# A nanobody against a Sphingomonas GFA family protein

The starting design was a nanobody that laid CDR2 across a set of strands on its target, a GFA family protein from Sphingomonas, while CDR3 reached into the neighbouring loops. All structures and outcomes here came from a prediction model and may not reflect real binding.

Target: MNGACHCGRVTVRVPGAPAYLNQCNCSVCSKLGALWGYYSRTEVTVDGAPADYVRADIDHPELEFHFCATCGSTTHYSMLDRASDRVAVNMRLIDPDELAGVEVRYGDRRNNPSGARTYYREPTIFGATGAVA

Starting nanobody: QVQLVESGGGLVQPGGSLRLSCAASGSISDFDTVGWYRQAPGEQRESVASMIGGPRPHYADSVKGRFTISRDNAKNTVALQMNSLKPEDTAVYYCHAAIFEHDHERNYWGQGTQVTVSS

In silico complex, binder last:
């Protein structure tokens, strides 16, 4: 399964569709407009040279966000701690037809930034129009 | 308080099998990640098998086809079936769970169980 930024300079490959898509509402994720699919770091291949963003507004940030320096497309985020196995891919880079039928979850990190995950909306199914619903 | 407790480690001959089990004191359905890591003496802890953001398993290349991760949310357990064991699989095996928080990962680790593969 392959995706690319809008200009094509940064590409991503994953083994298949994620179990669900996450539309997080936290301050960073809402500004990125990203739709996260979660993977192990060893099952994601990124080609090209994306630019990086680490949050400067918090102490001890753990995430590194990646985007195309040319077109601005958010591609993925990774953990700064290399022992952590998690990568999140912005599934907006994937052809929406390949994601049809995948559950969309709406994680609430705006109002519940820590602890067990809560949701600001009931889950939906990703549609053929490319809209989350 | 979430606590993870591993069991099922031990000594086994090459080509043998072991099944590790991890019991959680809280609901494992609340975790975004469950998995198994291992650490040999003098080595970094490495991911062996995981379920990240869903039920689809992922395996380190060194264990693919030999190890199988499973989870039982009703019993609050995660298991690792290890077949065709090799001496290089000798390590302390750790159960792992994580919750994805706003800007970090909240991690929970077991105390570890020793697996020794010796001829």
């Amino acid at each position: 399964m392959n995706g690319a930024c809008h200009c094509g300079r940064v590409t991503v490959r994953v083994p298949g569709a994620p179990a669900y898509l996450n539309q997080c509402n936290c301050s960073v994720c809402s500004k990125l407009g990203a739709l996260w699919g979660y993977y192990s770091r060893t099952e994601v291949t990124v080609d090209g040279a994306p630019a990086d963003y680490v949050r400067a507004d918090i102490d001890h940030p753990e995430l590194e966000f990646h985007f195309c320096a040319t077109c601005g497309s958010t591609t993925h985020y990774s953990m700064l701690d290399r022992a952590s196995d998690r990568v999140a891919v912005n599934m907006r880079l994937i052809d929406p037809d390949e994601l049809a039928g995948v559950e969309v979850r709406y994680g609430d990190r705006r109002n519940n930034p820590s602890g067990a995950r809560t949701y600001y909306r009931e889950p939906t199914i990703f549609g053929a129009t490319g809209a989350v619903a | 308080q979430v606590q993870l407790v591993e069991s099922g480690g031990g000594l086994v001959q090459p080509g043998g099998s072991l099944r590790l089990s991890c019991a959680a004191s809280g609901s494992i359905s609340d975790f975004d990640t469950v998995g198994w890591y291992r650490q040999a003496p003098g080595e970094q802890r490495e991911s062996v098998a995981s379920m990240i953001g869903g039920p689809r398993p992922h395996y380190a290349d060194s264990v693919k086809g030999r190890f199988t991760i499973s989870r039982d949310n009703a019993k609050n357990t995660v298991a690792l079936q290890m077949n065709s064991l090799k001496p290089e699989d000798t390590a302390v095996y750790y159960c792992h769970a994580a919750i994805f928080e706003h800007d970090h990962e909240r991690n929970y680790w077991g105390q570890g169980t020793q697996v020794t593969v010796s001829s």

Numbering runs sequentially along each chain, without an antibody scheme. Binder I52 rested on target Y38, Y39, S40, D85 and R86, while binder D32, R56 and E105 formed salt bridges with target R117, E43 and R86, respectively. Each mutant was built on the best design so far, the parent sequence.

## CDR1 and CDR2 along the strands

The predicted consequence of D32→G/I52→L/R56→N was much weaker binding. The model could not place this mutant reliably. It lacked the charges that had paired with target R117 and E43, a plausible cause.

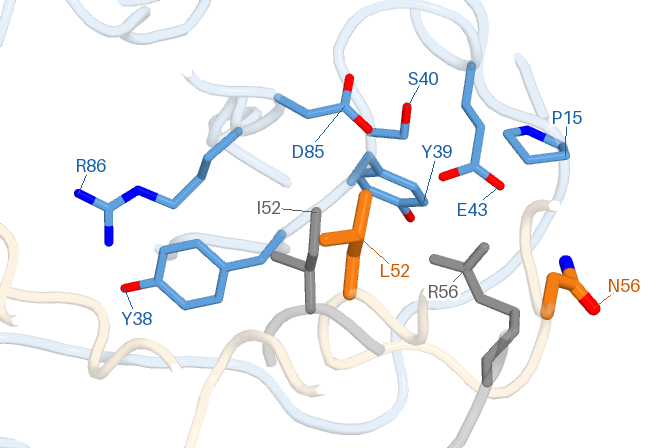
I52→L/R56→N near target Y38, Y39 and E43, with old side chains gray, new ones orange and target residues blue. Only one of the repeated predictions is pictured each time, with dashes for its possible hydrogen bonds; the text goes by what most predictions agree on, which may be fewer bonds.

Modeled next was D32→K/R56→Y/I99→A, which appeared to impair binding severely. No dependable pose emerged. The lysine may have repelled target R117, and alanine offered less to lay against target G115.

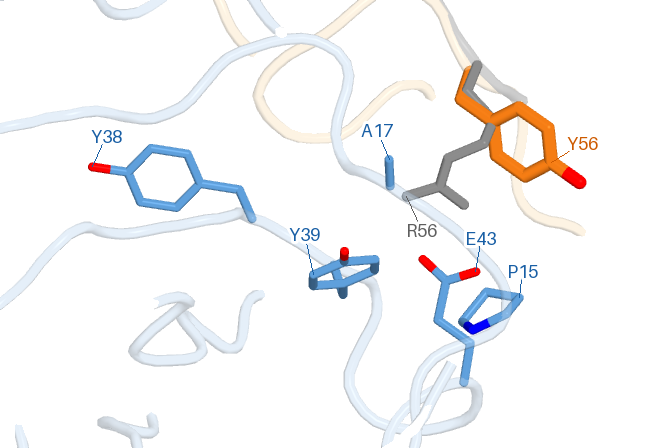
R56→Y, overlaid on the parent's pose, near target Y39 and E43.

T33→D/P55→V probably left the binder holding the target more tightly, and this mutant became the parent sequence. Threonine had made no lasting contact, whereas aspartate paired with target R86, which lost its bridge to binder E105. Valine, replacing a proline that grazed target A19, found no regular partner. The new charge pair seemed the likelier contributor, though neither mutation was tested alone.

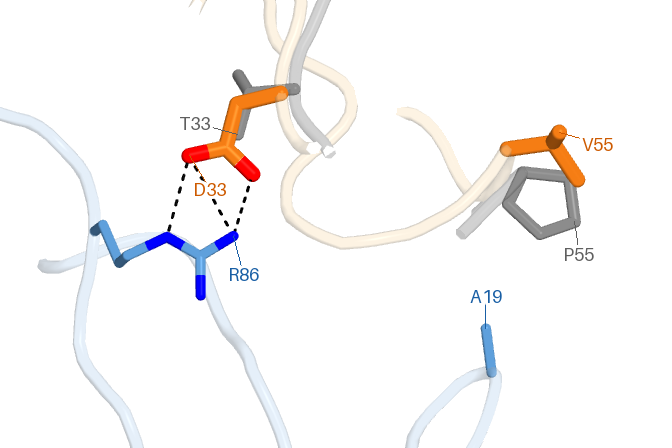
T33→D/P55→V with target R86 and A19.

## Charge pairs across the loops

Owing to D30→W/I52→R/D103→K/E105→I, the predicted complex weakened sharply. Its arrangement became uncertain. Binder D103 had paired with target R55 and I52 had sat beside target R86, so both new positive charges may have met repulsion.

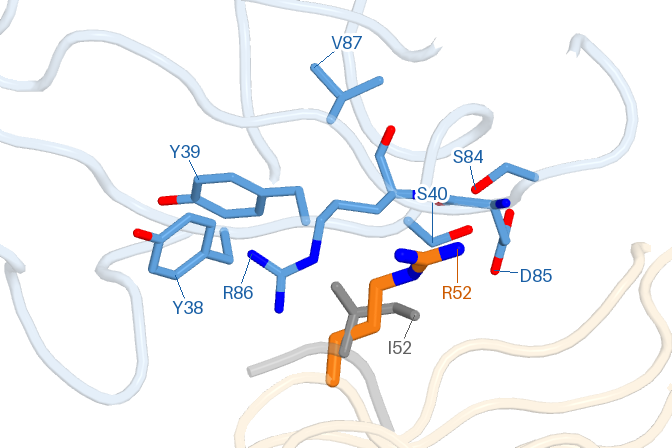
I52→R, overlaid on the parent's pose, near target Y38, D85 and R86.

Given D33→N/S50→R/I99→L/D103→E, the mutant was expected to bind far less well than the parent sequence. It found no convincing pose. Asparagine removed the charge facing target R86, and glutamate lengthened the side chain facing target R55, either of which could have mattered.

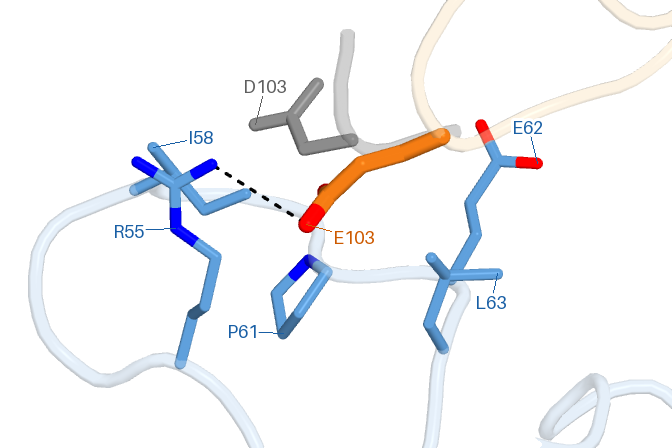
D103→E near target R55, I58 and L63.

The computed consequence of D33→Y/S50→R/I52→T/R56→W was greatly weakened binding. Placement was again unreliable. Aromatic rings replaced the charged partners of target R86 and E43, and threonine presumably covered the strands less well than isoleucine.

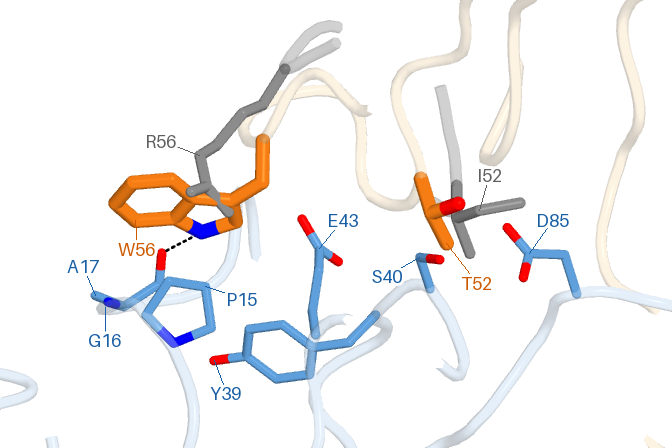
I52→T/R56→W near target Y39, S40 and E43.

In the model, D30→P/R56→Q/H102→Y appeared to impair binding badly. With no trustworthy pose, the cause was unclear. Glutamine could not keep the salt bridge to target E43, and tyrosine may have crowded the histidine's site at target C26 and P113.

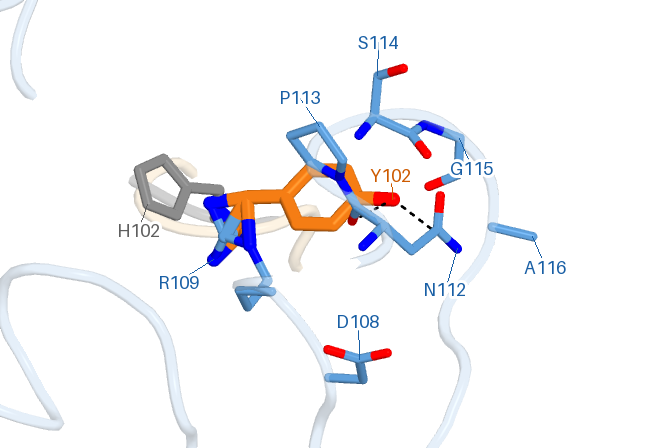
H102→Y near target R109, P113 and S114.

G54→R/R56→H/E101→G/D103→T probably left the binder with a much looser grip. The model settled on no clear arrangement. The side chains bridging to target E43 and R55 were gone, as was the glutamate that had hydrogen-bonded to target G115.

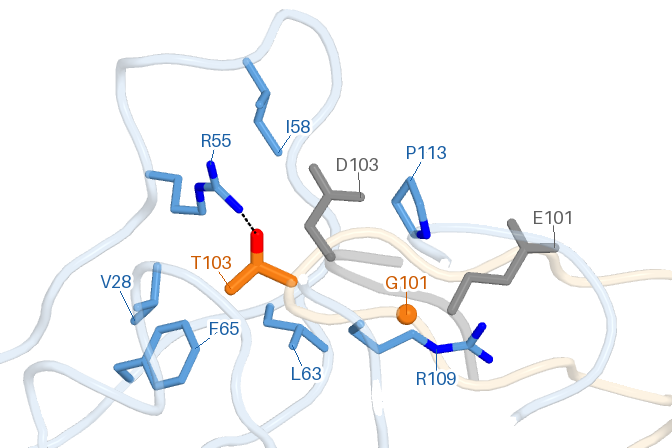
E101→G/D103→T near target R55, I58 and P113.

## CDR2 and its surroundings

With S50→N/H58→R, the modeled complex weakened greatly. Its pose could not be trusted. Serine had hydrogen-bonded to target D85, and histidine to target S40 and T42, short-range contacts that longer side chains may have been unable to reproduce.

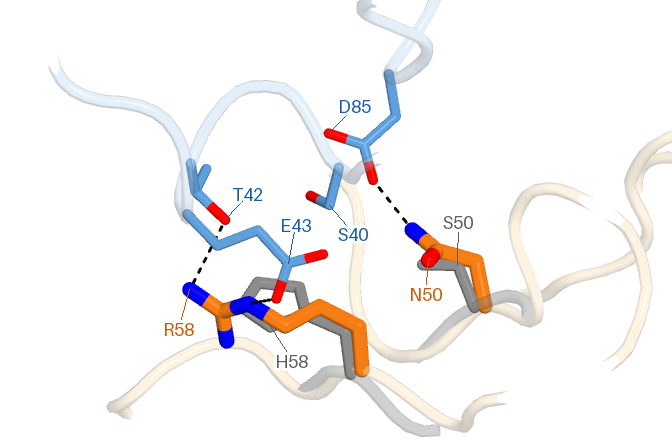
S50→N/H58→R near target S40, T42, E43 and D85.

Given D30→L/D32→L/I52→K/G53→Q, binding was expected to fall far short of the parent sequence. No reliable placement emerged. Leucine could not pair with target R117, and lysine brought charge to the isoleucine's seat on target Y38 and Y39, possibly at a cost.

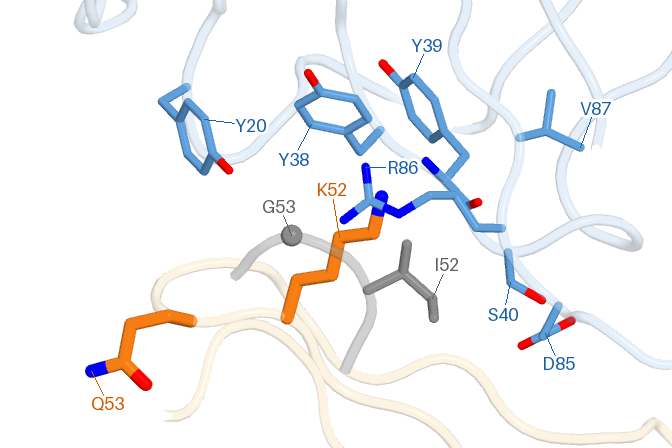
I52→K/G53→Q, overlaid on the parent's pose, near target Y20, Y38 and R86.

The predicted result of D30→N/D32→P/G53→A was much weaker binding. The docking was uncertain here too. Proline gave up the bridge to target R117 and may have distorted CDR1, while alanine added a methyl group where glycine had skirted target Y20 and Y38.

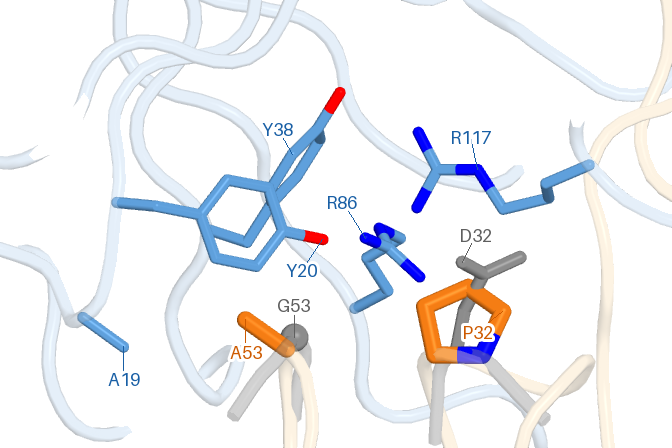
D32→P/G53→A near target Y20, Y38 and R117.

As modeled, S50→R/G53→D/F100→E/E101→W appeared to enhance binding, and all four mutations were carried forward. Arginine turned serine's hydrogen bond with target D85 into a salt bridge, despite lying near the like-charged target R86. Its presence in two earlier poor mutants suggested that context mattered. Aspartate settled against target A19 and Y20, which glycine had only brushed.

In CDR3, glutamate traded phenylalanine's packing on target L63, M79 and R86 for hydrogen bonds to target Y38 and Y77. Tryptophan spread over target R109 and P113 through G115, more of that loop than binder E101 had covered. No single mutation could be credited.

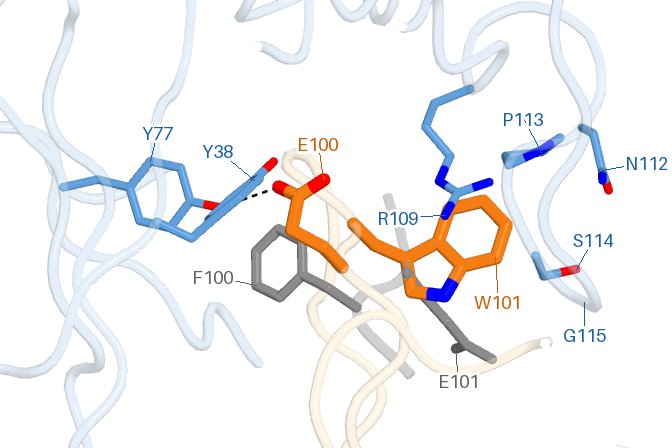
F100→E/E101→W with target Y38, Y77, R109 and P113.

D33→E/R56→L probably left the binder attached far less tightly. The model lost confidence in the pose. Leucine could not pair with target E43, and glutamate, though still acidic, may have been too long for the aspartate's fit against target R86.

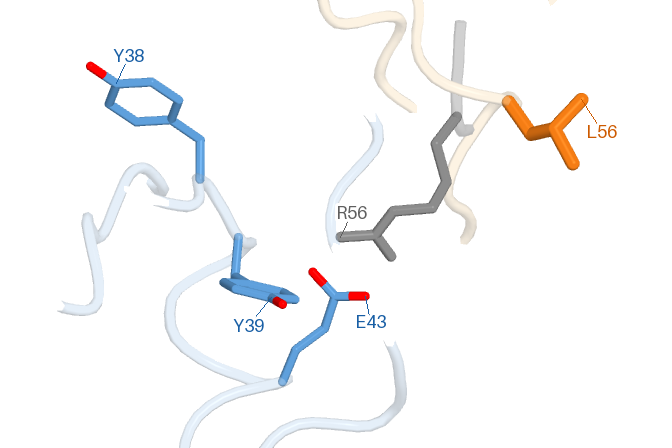
R56→L near target Y38, Y39 and E43.

## CDR3 and the flanking contacts

Owing to A98→I/E100→W/W101→E, the predicted complex strengthened greatly, making this the parent sequence. The binder shifted, and isoleucine kept alanine's contact with target R86. Binder position 100 gave up its hydrogen bonds to target Y38 and Y77. Its tryptophan instead lay against target C26, R109 and P113 and hydrogen-bonded to the backbone of target N112, P113 and G115.

The restored binder E101 only skimmed that loop, but binder H102 and D103 gained backbone hydrogen bonds to target P113. Moving the large ring along by one position may have let the two loops fit more closely, although the three mutations were not separated.

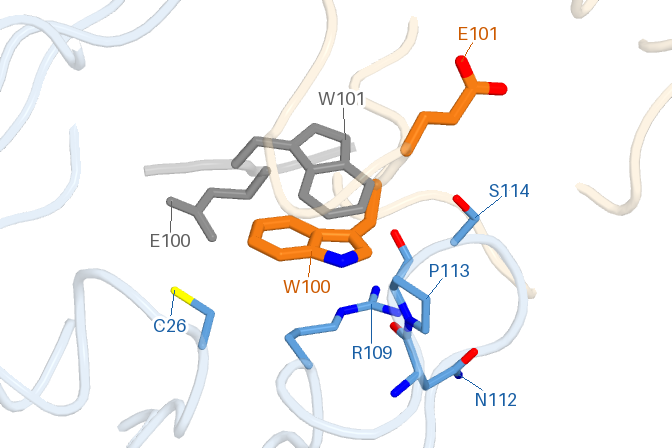
E100→W/W101→E with target C26, R109 and P113, the old binder overlaid on the new pose.

Given D32→E/R56→Y/I98→F, the mutant was expected to bind less well than the parent sequence. Glutamate kept the bridges to target R109 and R117 and added target R86, while phenylalanine reached target L63 and M79. However, tyrosine lost the bridge to target E43, the pose moved, and binder Y37 left target D85. Those losses may have outweighed the gains.

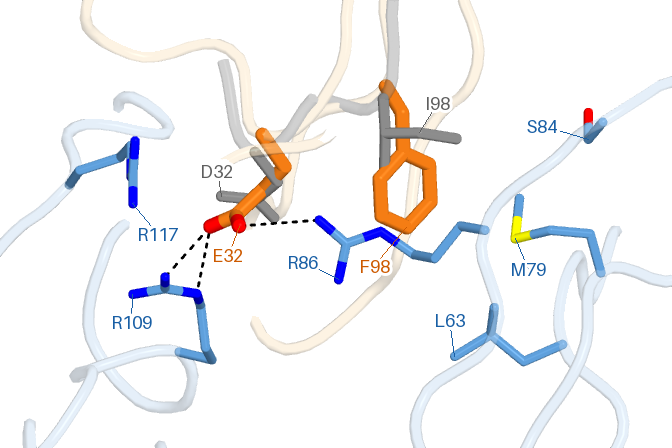
D32→E/I98→F with target L63, M79, R86, R109 and R117.

The computed consequence of D30→S/D33→Y/I52→K/D53→R was far weaker binding. No credible pose remained. The mutant removed the acid facing target R86 and put positive charges where the parent sequence had lain against target Y20 and Y38, both plausible liabilities.

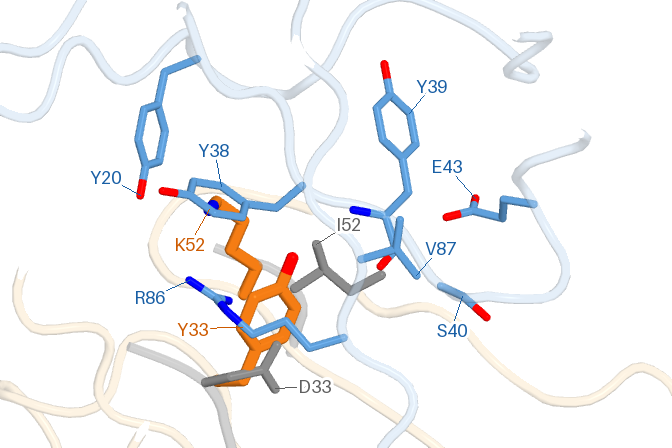
D33→Y/I52→K, overlaid on the parent's pose, near target Y38, Y39 and R86.

When D30→S/V55→I/R56→K/D103→N was modeled, it appeared to impair binding heavily. These conservative-looking mutations left the placement in doubt. Asparagine could not form the salt bridge to target R55, and lysine may have matched target E43 less well than arginine had.

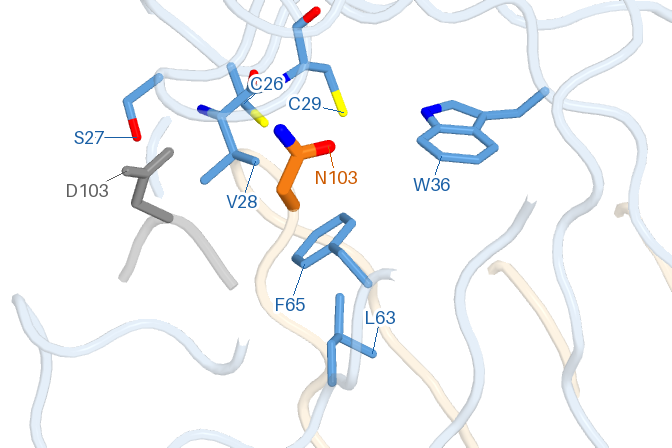
D103→N, overlaid on the parent's pose, near target C26, S27 and L63.

## What this target wants

The best design was the A98→I/E100→W/W101→E mutant, with a confidently modeled interface and predicted binding far above the start. Overall, it differed from the start by T33→D/S50→R/G53→D/P55→V/A98→I/F100→W.

Final nanobody: QVQLVESGGGLVQPGGSLRLSCAASGSISDFDDVGWYRQAPGEQRESVARMIDGVRPHYADSVKGRFTISRDNAKNTVALQMNSLKPEDTAVYYCHAIIWEHDHERNYWGQGTQVTVSS

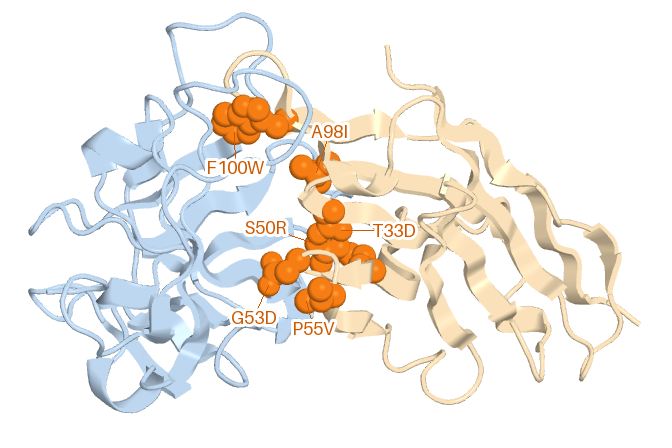
The final complex, with the target pale blue, the binder pale orange and side chains that differ from the start as orange spheres.

The predictions favored acids facing the target's arginines: binder D32 for R109 and R117, binder D33 and E105 for R86, and binder D103 for R55. They likewise favored arginines facing the target's acids, with binder R50 at D85, binder R56 at E43 and binder R106 at E62.

Among those charges, the favored design placed binder I52 and D53 against target Y38, binder H58 on target S40, and binder I98 on target R86. A large aromatic at binder position 100, backed by main-chain hydrogen bonds from binder H102 and D103, held the target loop around P113.

The predictions argued against positive charge at binder position 52 and against replacing binder D32, D33, R56 or D103, even conservatively. Every mutant that did so fared worse, but each carried other mutations too, so these cautions remain inferences.